# Reworking a minibinder against a HypC-family chaperone

The target was a bacterial hydrogenase formation chaperone of the HypC/HybG/HupF family: MCLAIPGKVVAVTDENGLKMGTVDINGALTKACLEYVPDIQLGQYTIVHAGFALKIIDEEEAAESLKLWDELLGK

The starting design was a 94-residue minibinder: SEKEERKLRFLRREARSFLEDMLEIVKEYDPSSPRDRMQMYLFIDAFMGIISLIYELKGEESPAEEAKRIAVSYLGKSAEEMREYLLALESLIN

In silico complex, binder last:
């Protein structure tokens, strides 16, 4: 199941005309398409689902969400 | 249990957050736009994944797959028709 877990954007690149990002999710780096969040900046947090960044969230919200996801998945 | 109740509260909050985002997105939804259809689909898919987890924790059969199939049939409908369907999705956050 693909979960919508927050991650921090650590790189932004243009790949074949698509805005792509490298997103750090609890230390794991993954690539995500940023076309639905065109205003996202390096260091901001986003929710990644199915290879797409869907929305921008603030750092406090991301930290709370990550903590709760860790508790949920660590059962 | 207390731990299980905390997990459900978190998942319900996350599902509600996605639903609120979808209700905002639908305000300018153009069903003839492949970009709009894909964006809405991705939010619906993420929402239904959370719903599936809620029902798994409750030990109940999940409505998420059937609800997603219905939601996909709405991608080609008007923004108003999509909005009406999205409002009905709140009942799945149980």
């Amino acid at each position: 199941m693909c979960l919508a877990i927050p991650g921090k954007v650590v790189a932004v690149t243009d790949e074949n005309g698509l805005k792509m990002g490298t997103v750090d999710i609890n230390g794991a780096l993954t690539k995500a398409c940023l076309e639905y969040v065109p205003d996202i900046q390096l260091g901001q947090y986003t929710i990644v689902h199915a290879g797409f960044a869907l929305k921008i969230i603030d750092e406090e919200e991301a930290a709370e969400s990550l903590k709760l996801w860790d508790e949920l998945l660590g059962k | 249990s207390e731990k299980e109740e905390r997990k459900l509260r978190f998942l319900r909050r996350e599902a509600r957050s996605f639903l609120e985002d979808m209700l905002e997105i639908v305000k300018e939804y153009d069903p003839s736009s492949p970009r709009d259809r894909m964006q809405m689909y991705l939010f619906i898919d993420a929402f239904m994944g959370i719903i599936s987890l809620i029902y798994e924790l409750k030990g109940e059969e999940s409505p998420a797959e059937e609800a997603k199939r219905i939601a996909v049939s709405y991608l080609g409908k008007s923004a108003e028709e999509m909005r009406e369907y999205l409002l009905a999705l709140e009942s799945l956050i149980n």

The site had two main parts. A target helix presented Leu68, Trp69 and Leu72, flanked by Glu64 and Glu71, mostly to the binder's first helix. Target strands and loops presented Tyr36, His49, Phe52 and Leu54 to the binder's second helix. The target's N-terminal residues met both helices, and its Lys55 paired with binder Asp21.

All structures and outcomes here were computed, not measured in an assay. In each round, a script made changes to the best design so far, called the parent.

## Round 1: R6Q+F10L+F43R

Placed in the starting design, R6Q+F10L+F43R shifted predicted binding sharply for the worse. Binder Arg6 had formed a salt bridge with target Glu71, while Phe10 had covered target Leu68 and Trp69, and Phe43 target Leu54. The variant could not be placed reliably. Removing two aromatic rings from hydrophobic patches was a plausible cause, though no single change could be blamed.

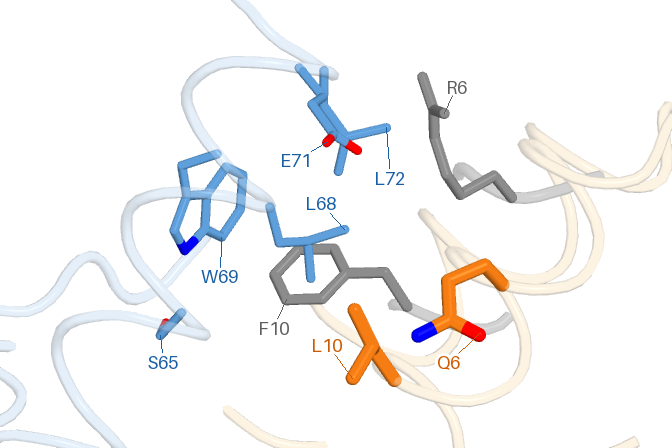
F10L and R6Q near target Leu68, Trp69, Glu71 and Leu72, with old side chains gray, new ones orange and target residues blue. These views use one predicted model apiece and draw its polar contacts as dashes; the discussion ignores those that don't recur across predictions.

## Round 2: S17W+F18L+Q39F+L42I

Next came S17W+F18L+Q39F+L42I, and the prediction was much reduced binding. In the parent, Ser17 hydrogen-bonded to target Lys55, Phe18 touched target Ala4, and Gln39 and Leu42 lay against target Tyr36, with Leu42 also reaching target Phe52 and Leu54. No trustworthy complex emerged, so I could only suspect that reshaping both helices had spoiled the fit.

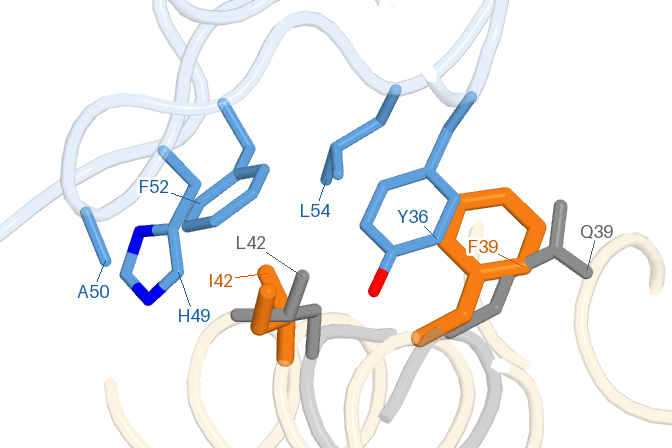
L42I and Q39F beside target Tyr36, His49, Phe52 and Leu54.

## Round 3: E14N+L42M

The binder was altered by E14N+L42M, and its predicted grip loosened. Binder Glu14 had only grazed target Ser65 and Trp69, whereas Leu42 had sat among three hydrophobic target side chains. Methionine is also hydrophobic, but longer and more flexible, and may have filled that space less well. Without a dependable structure, the loss of Glu14 remained just as possible a cause.

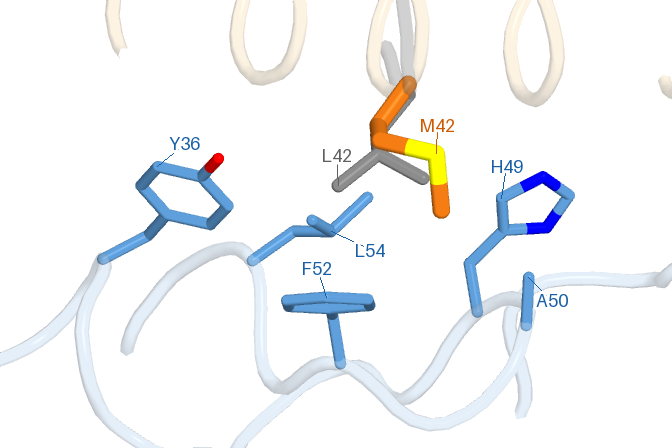
L42M among target Tyr36, His49, Phe52 and Leu54.

## Round 4: K7F+L42M+F43Y+L57K

K7F+L42M+F43Y+L57K was predicted to make a looser binder than the parent. Binder Lys7 had rested on target Leu72, which Leu57 just brushed, and binder Leu42 and Phe43 had shared target Leu54. The new arrangement was uncertain. L42M had now appeared in two setbacks, which was suggestive, but it had company both times.

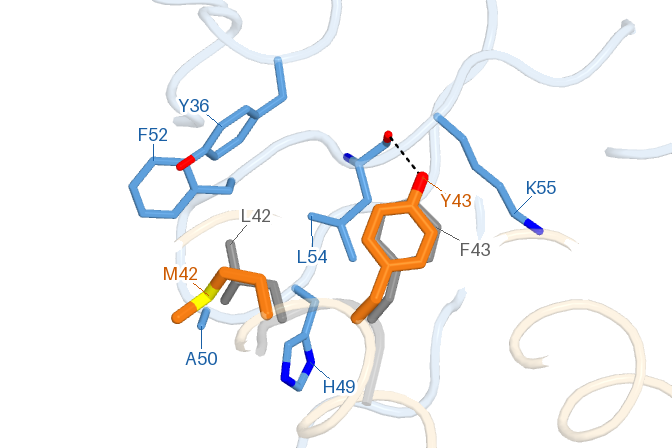
L42M and F43Y with target Tyr36, Phe52, Leu54 and Lys55.

## Round 5: S17L+R35H+Q39Y+L53M

In the S17L+R35H+Q39Y+L53M variant, the computed interaction was roughly preserved, and the parent stayed. Binder Leu17 gave up the hydrogen bond to target Lys55, and His35 lost those to target Glu35 and Tyr36. In exchange, binder Tyr39 bonded to the backbone of target Leu54, and Met53 traded target Met1 for Leu72. Gains and losses may have cancelled, or none mattered much.

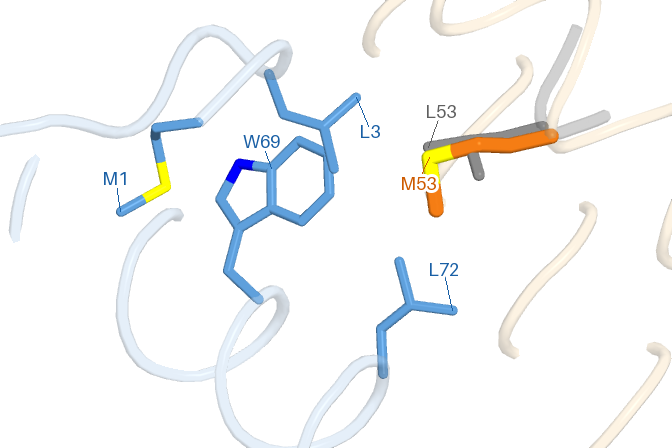
L53M with target Met1, Leu3, Trp69 and Leu72.

## Round 6: Q39R+F43Y+G49D+L57I

By the model's reckoning, Q39R+F43Y+G49D+L57I gave a far stronger binder, and it became the parent. All four changes lay in the second helix. Arg39 still leaned on target Tyr36 and added a hydrogen bond to it from its own backbone. Tyr43 kept a ring on target Leu54 while bonding to that residue's backbone, something phenylalanine's side chain cannot do.

Binder Asp49 reached target Met1, which glycine had scarcely touched, and Ile57 made no lasting contact. Adding interactions while keeping the existing packing probably explained the gain, but the credit belonged to the set.

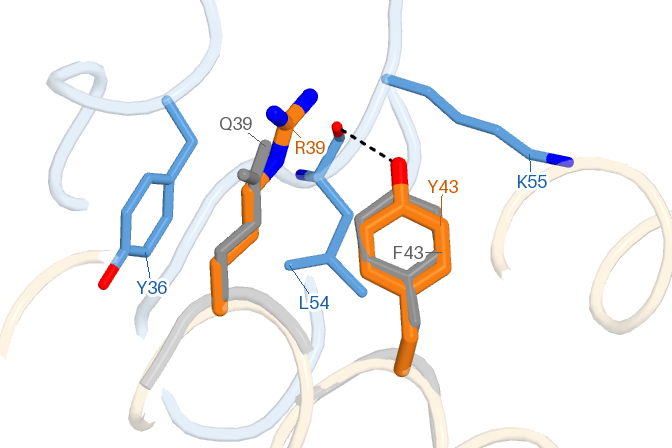
F43Y and Q39R beside target Tyr36, Leu54 and Lys55.

## Round 7: K7A+R39L+L87K

Introduced into the new parent, K7A+R39L+L87K shifted modelled binding unfavorably. Binder Ala7 hardly reached target Leu72, on which the long lysine had rested. Leu39 stayed against target Tyr36 but lost the backbone hydrogen bond. Position 87, in the binder's fourth helix, had no stable target contact either way, making the first two changes the likelier causes.

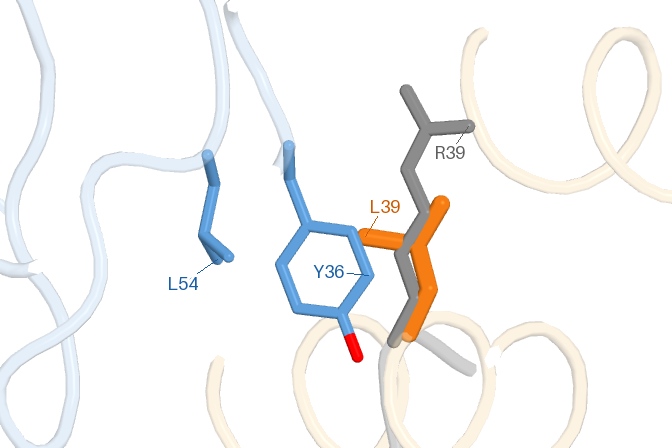
R39L next to target Tyr36 and Leu54.

## Round 8: L53K+S62N

For L53K+S62N, the predicted call was enhanced binding, and both changes were carried forward. Leu53, in the binder's second helix, had lain against target Trp69, whereas Lys53 only skimmed target Leu3 and Leu72. Binder position 62 sat in a loop and held no steady contact before or after. The contacts did not explain this gain.

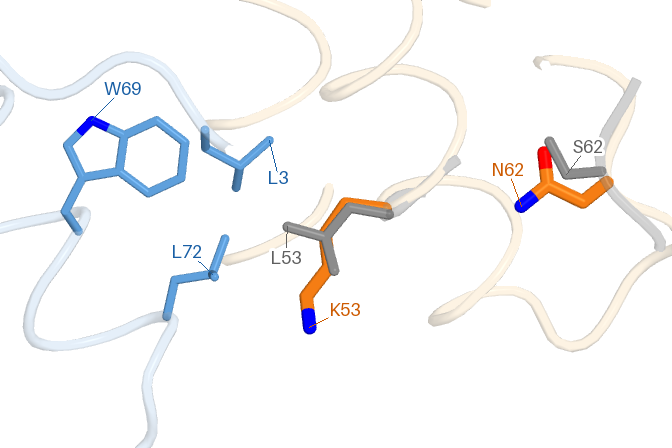
L53K and S62N, shown with target Leu3, Trp69 and Leu72.

## Round 9: E4I+K7R+Y43W

With E4I+K7R+Y43W, the binder's computed grip tightened, and this variant became the parent. Arg7 kept the packing on target Leu72 and added a hydrogen bond to its backbone, a natural role for a long side chain tipped with donors. Binder Trp43 gave up the tyrosine's hydrogen bond but spread its larger ring across target Leu54 and Lys55. Binder Ile4 found no regular partner.

Elsewhere, the backbone of binder Ala46 regained a bond to target His49, while Ser17 let go of target Lys55 and Leu42 of target Leu54. Arg7 and Trp43 seemed the likeliest contributors, though neither was tested alone.

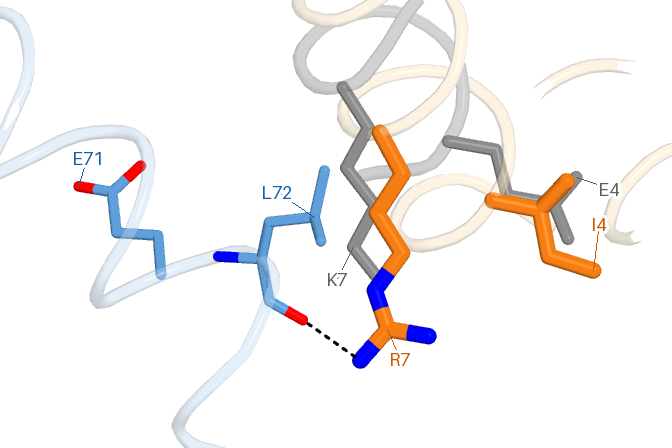
K7R and E4I with target Glu71 and Leu72.

## Round 10: R7E+R13L+W43K

R7E+R13L+W43K was expected to make a far looser binder than the parent. It removed the arginine holding target Leu72, the arginine paired with target Glu64, and the ring over target Leu54 and Lys55. No reliable placement resulted. Repulsion may have added to the damage, with a new acid near target Glu71 and a new base near target Lys55.

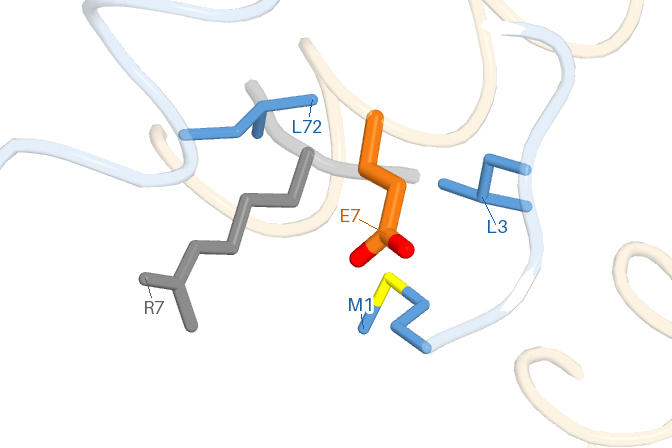
R7E with target Met1, Leu3 and Leu72.

## Round 11: L11I+E14H+L42Y

In the L11I+E14H+L42Y variant, the predicted interaction was greatly weakened. Binder Leu11 had nestled against target Trp69 and Leu72, with Glu14 at the edge of that patch, and Leu42 had met target Tyr36 and Phe52. Tyrosine may have been too bulky, or the beta-branched isoleucine awkward in the helix, but the complex was too uncertain to tell.

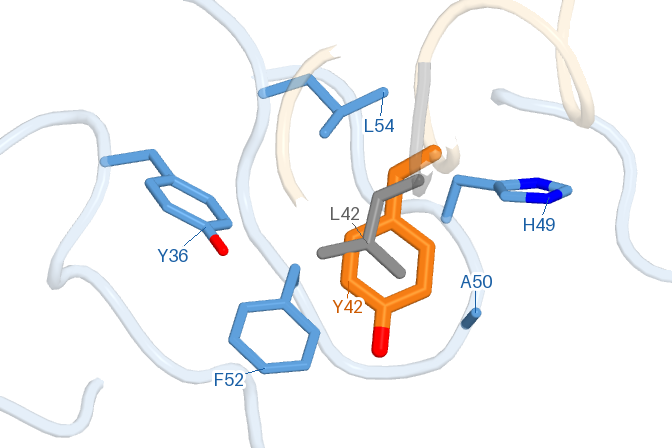
L42Y among target Tyr36, His49, Phe52 and Leu54.

## Round 12: R7K+R13F+L42I+A46Q

As modelled, R7K+R13F+L42I+A46Q was a much weaker binder than the parent. Lys7 lost the bond to the backbone of target Leu72, Phe13 lost the salt bridge to target Glu64, and Ile42 exchanged target Tyr36 for Leu54. Binder Gln46 gained a hydrogen bond to target His49 and contact with Leu54.

However, the whole binder shifted, and its Leu11 left target Trp69 and Leu72 while its Phe18 moved from target Ala4 to Leu54. The new contacts apparently could not repay those losses.

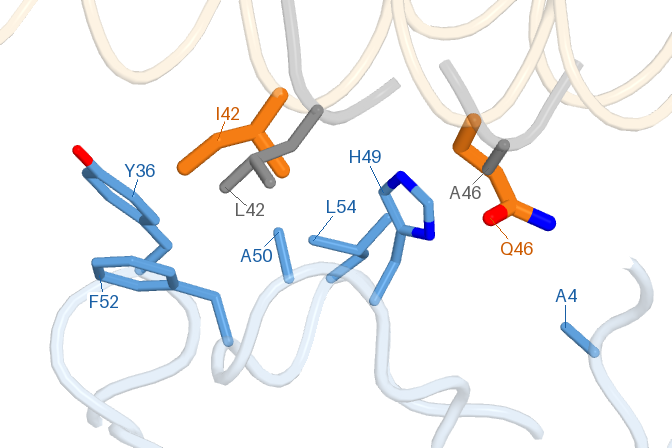
L42I and A46Q with target Ala4, Tyr36, His49, Phe52 and Leu54.

## Round 13: E14M+R39N

E14M+R39N, when placed in the parent, moved predicted binding steeply downward. Locally, little happened: binder Met14 just grazed target Ser65, and Asn39 stayed on target Tyr36 without the backbone bond. Farther off, binder Leu11 lost target Trp69 and Ala46 lost its bond to target His49, although new packing appeared on target Leu3, Leu54 and Lys55. The cost may therefore have been partly indirect.

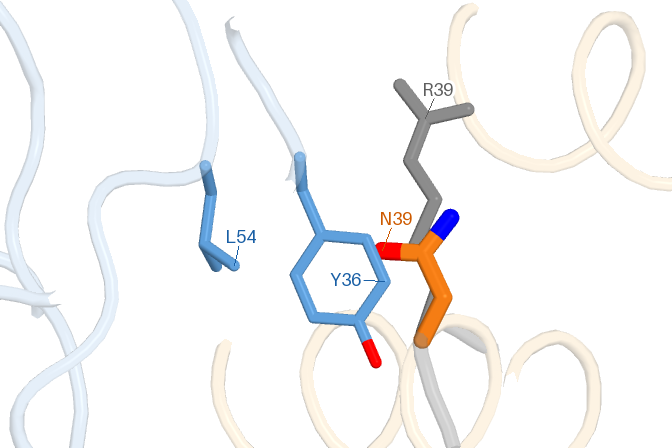
R39N beside target Tyr36 and Leu54.

## Round 14: F10W+R35M

F10W+R35M came back with a prediction of reduced binding. Binder Phe10 had spanned target Leu68, Trp69 and Leu72, but the larger Trp10 lay on target Glu64 and Leu68. Neighboring Leu11 lost both of its partners, suggesting that the extra bulk unseated this patch. Binder Met35 could not replace arginine's bond to the backbone of target Glu35, and the bond from Ala46 to target His49 also went.

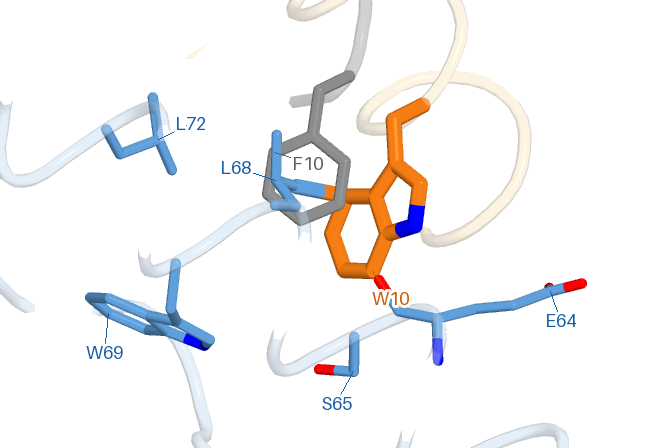
F10W against target Glu64, Leu68, Trp69 and Leu72.

## Round 15: E14R+R35K+R39A+I50V

After E14R+R35K+R39A+I50V, the binder's modelled grip was far looser. Arg14 made new hydrogen bonds to target Ser65 and the backbone of target Ala4, yet binder Phe10 and Leu11 both lost target Trp69. Binder Lys35 and Ala46 dropped their bonds to target Glu35 and His49, respectively. Ala39 kept both packing and backbone bond with target Tyr36, and Val50 remained marginal at target Leu3. New polar contacts seemed a poor trade for that hydrophobic packing.

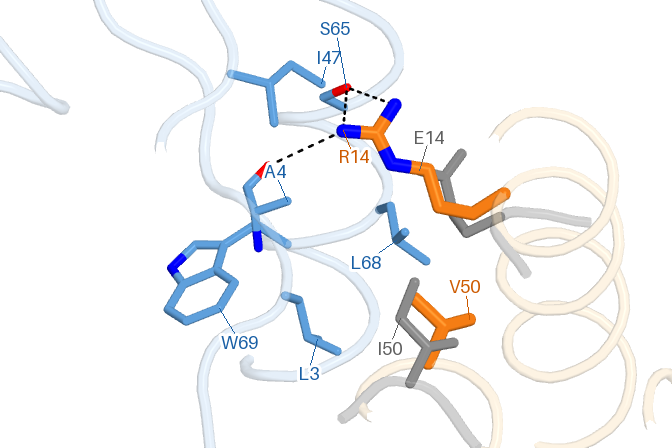
E14R and I50V with target Leu3, Ala4, Ser65 and Trp69.

## Round 16: R13S+R39Y+E56I

R13S+R39Y+E56I was computed to be a looser binder than the parent. Ser13 could not maintain the salt bridge to target Glu64, and Ile56 lost a faint contact with target Met1. Binder Tyr39 touched target Tyr36 and Leu54, exchanging a hydrogen bond to the former for one to the latter's backbone. Losing either arginine could have accounted for the decline.

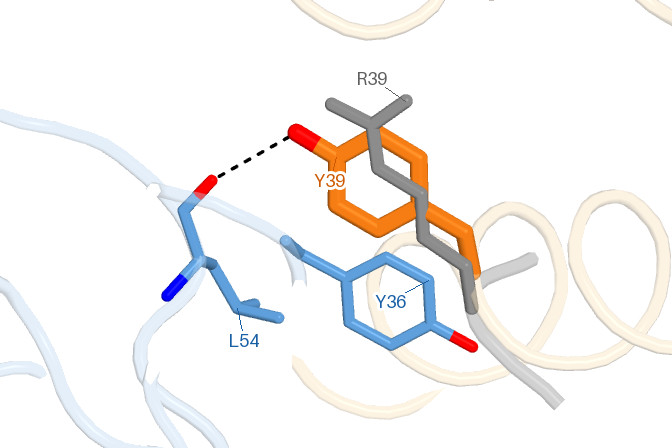
R39Y with target Tyr36 and Leu54.

## The best design and what the target wants

The best design came from round 9, with a confidently modelled interface and far better predicted binding than the start. It carried E4I+K7R+Q39R+F43W+G49D+L53K+L57I+S62N.

Its sequence was: SEKIERRLRFLRREARSFLEDMLEIVKEYDPSSPRDRMRMYLWIDAFMDIISKIYEIKGEENPAEEAKRIAVSYLGKSAEEMREYLLALESLIN

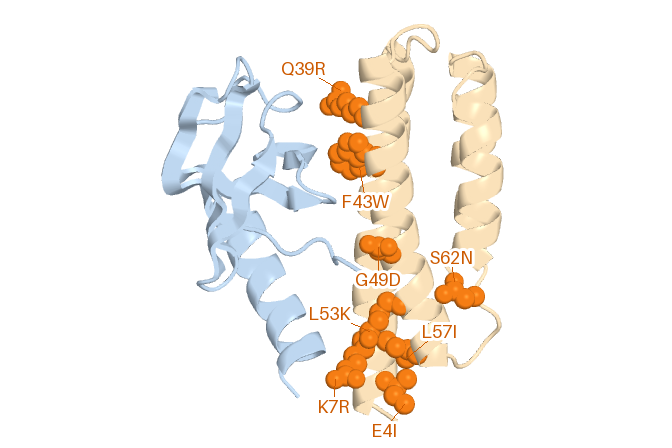
The final complex, with the target pale blue, the binder pale orange and side chains that differ from the start as orange spheres.

On the binder's first helix, the predictions favored Phe10 and Leu11 seated on the hydrophobic patch of target Leu68, Trp69 and Leu72. Arginines flanked that pair, at position 7 for the backbone of target Leu72 and at 13 for target Glu64. Binder Asp21, never varied, paired with target Lys55.

On the second helix, they favored Arg35 and Arg39 around target Tyr36, leucine at 42 against target Tyr36 and Phe52, and a large aromatic at 43 over target Leu54. Binder Asp45 and the small Ala46 met target His49, while Asp49 touched target Met1 and bonded to the backbone of target Cys2.

The predictions argued against a positive charge at binder position 43, resizing Phe10, and replacing Arg13, Leu42 or even the lightly engaged Glu14. Since changes always came in groups, these preferences remained inferences. The most consistent structural warning was binder Leu11 leaving target Trp69: whenever that happened, predicted binding fell, whatever new contacts appeared.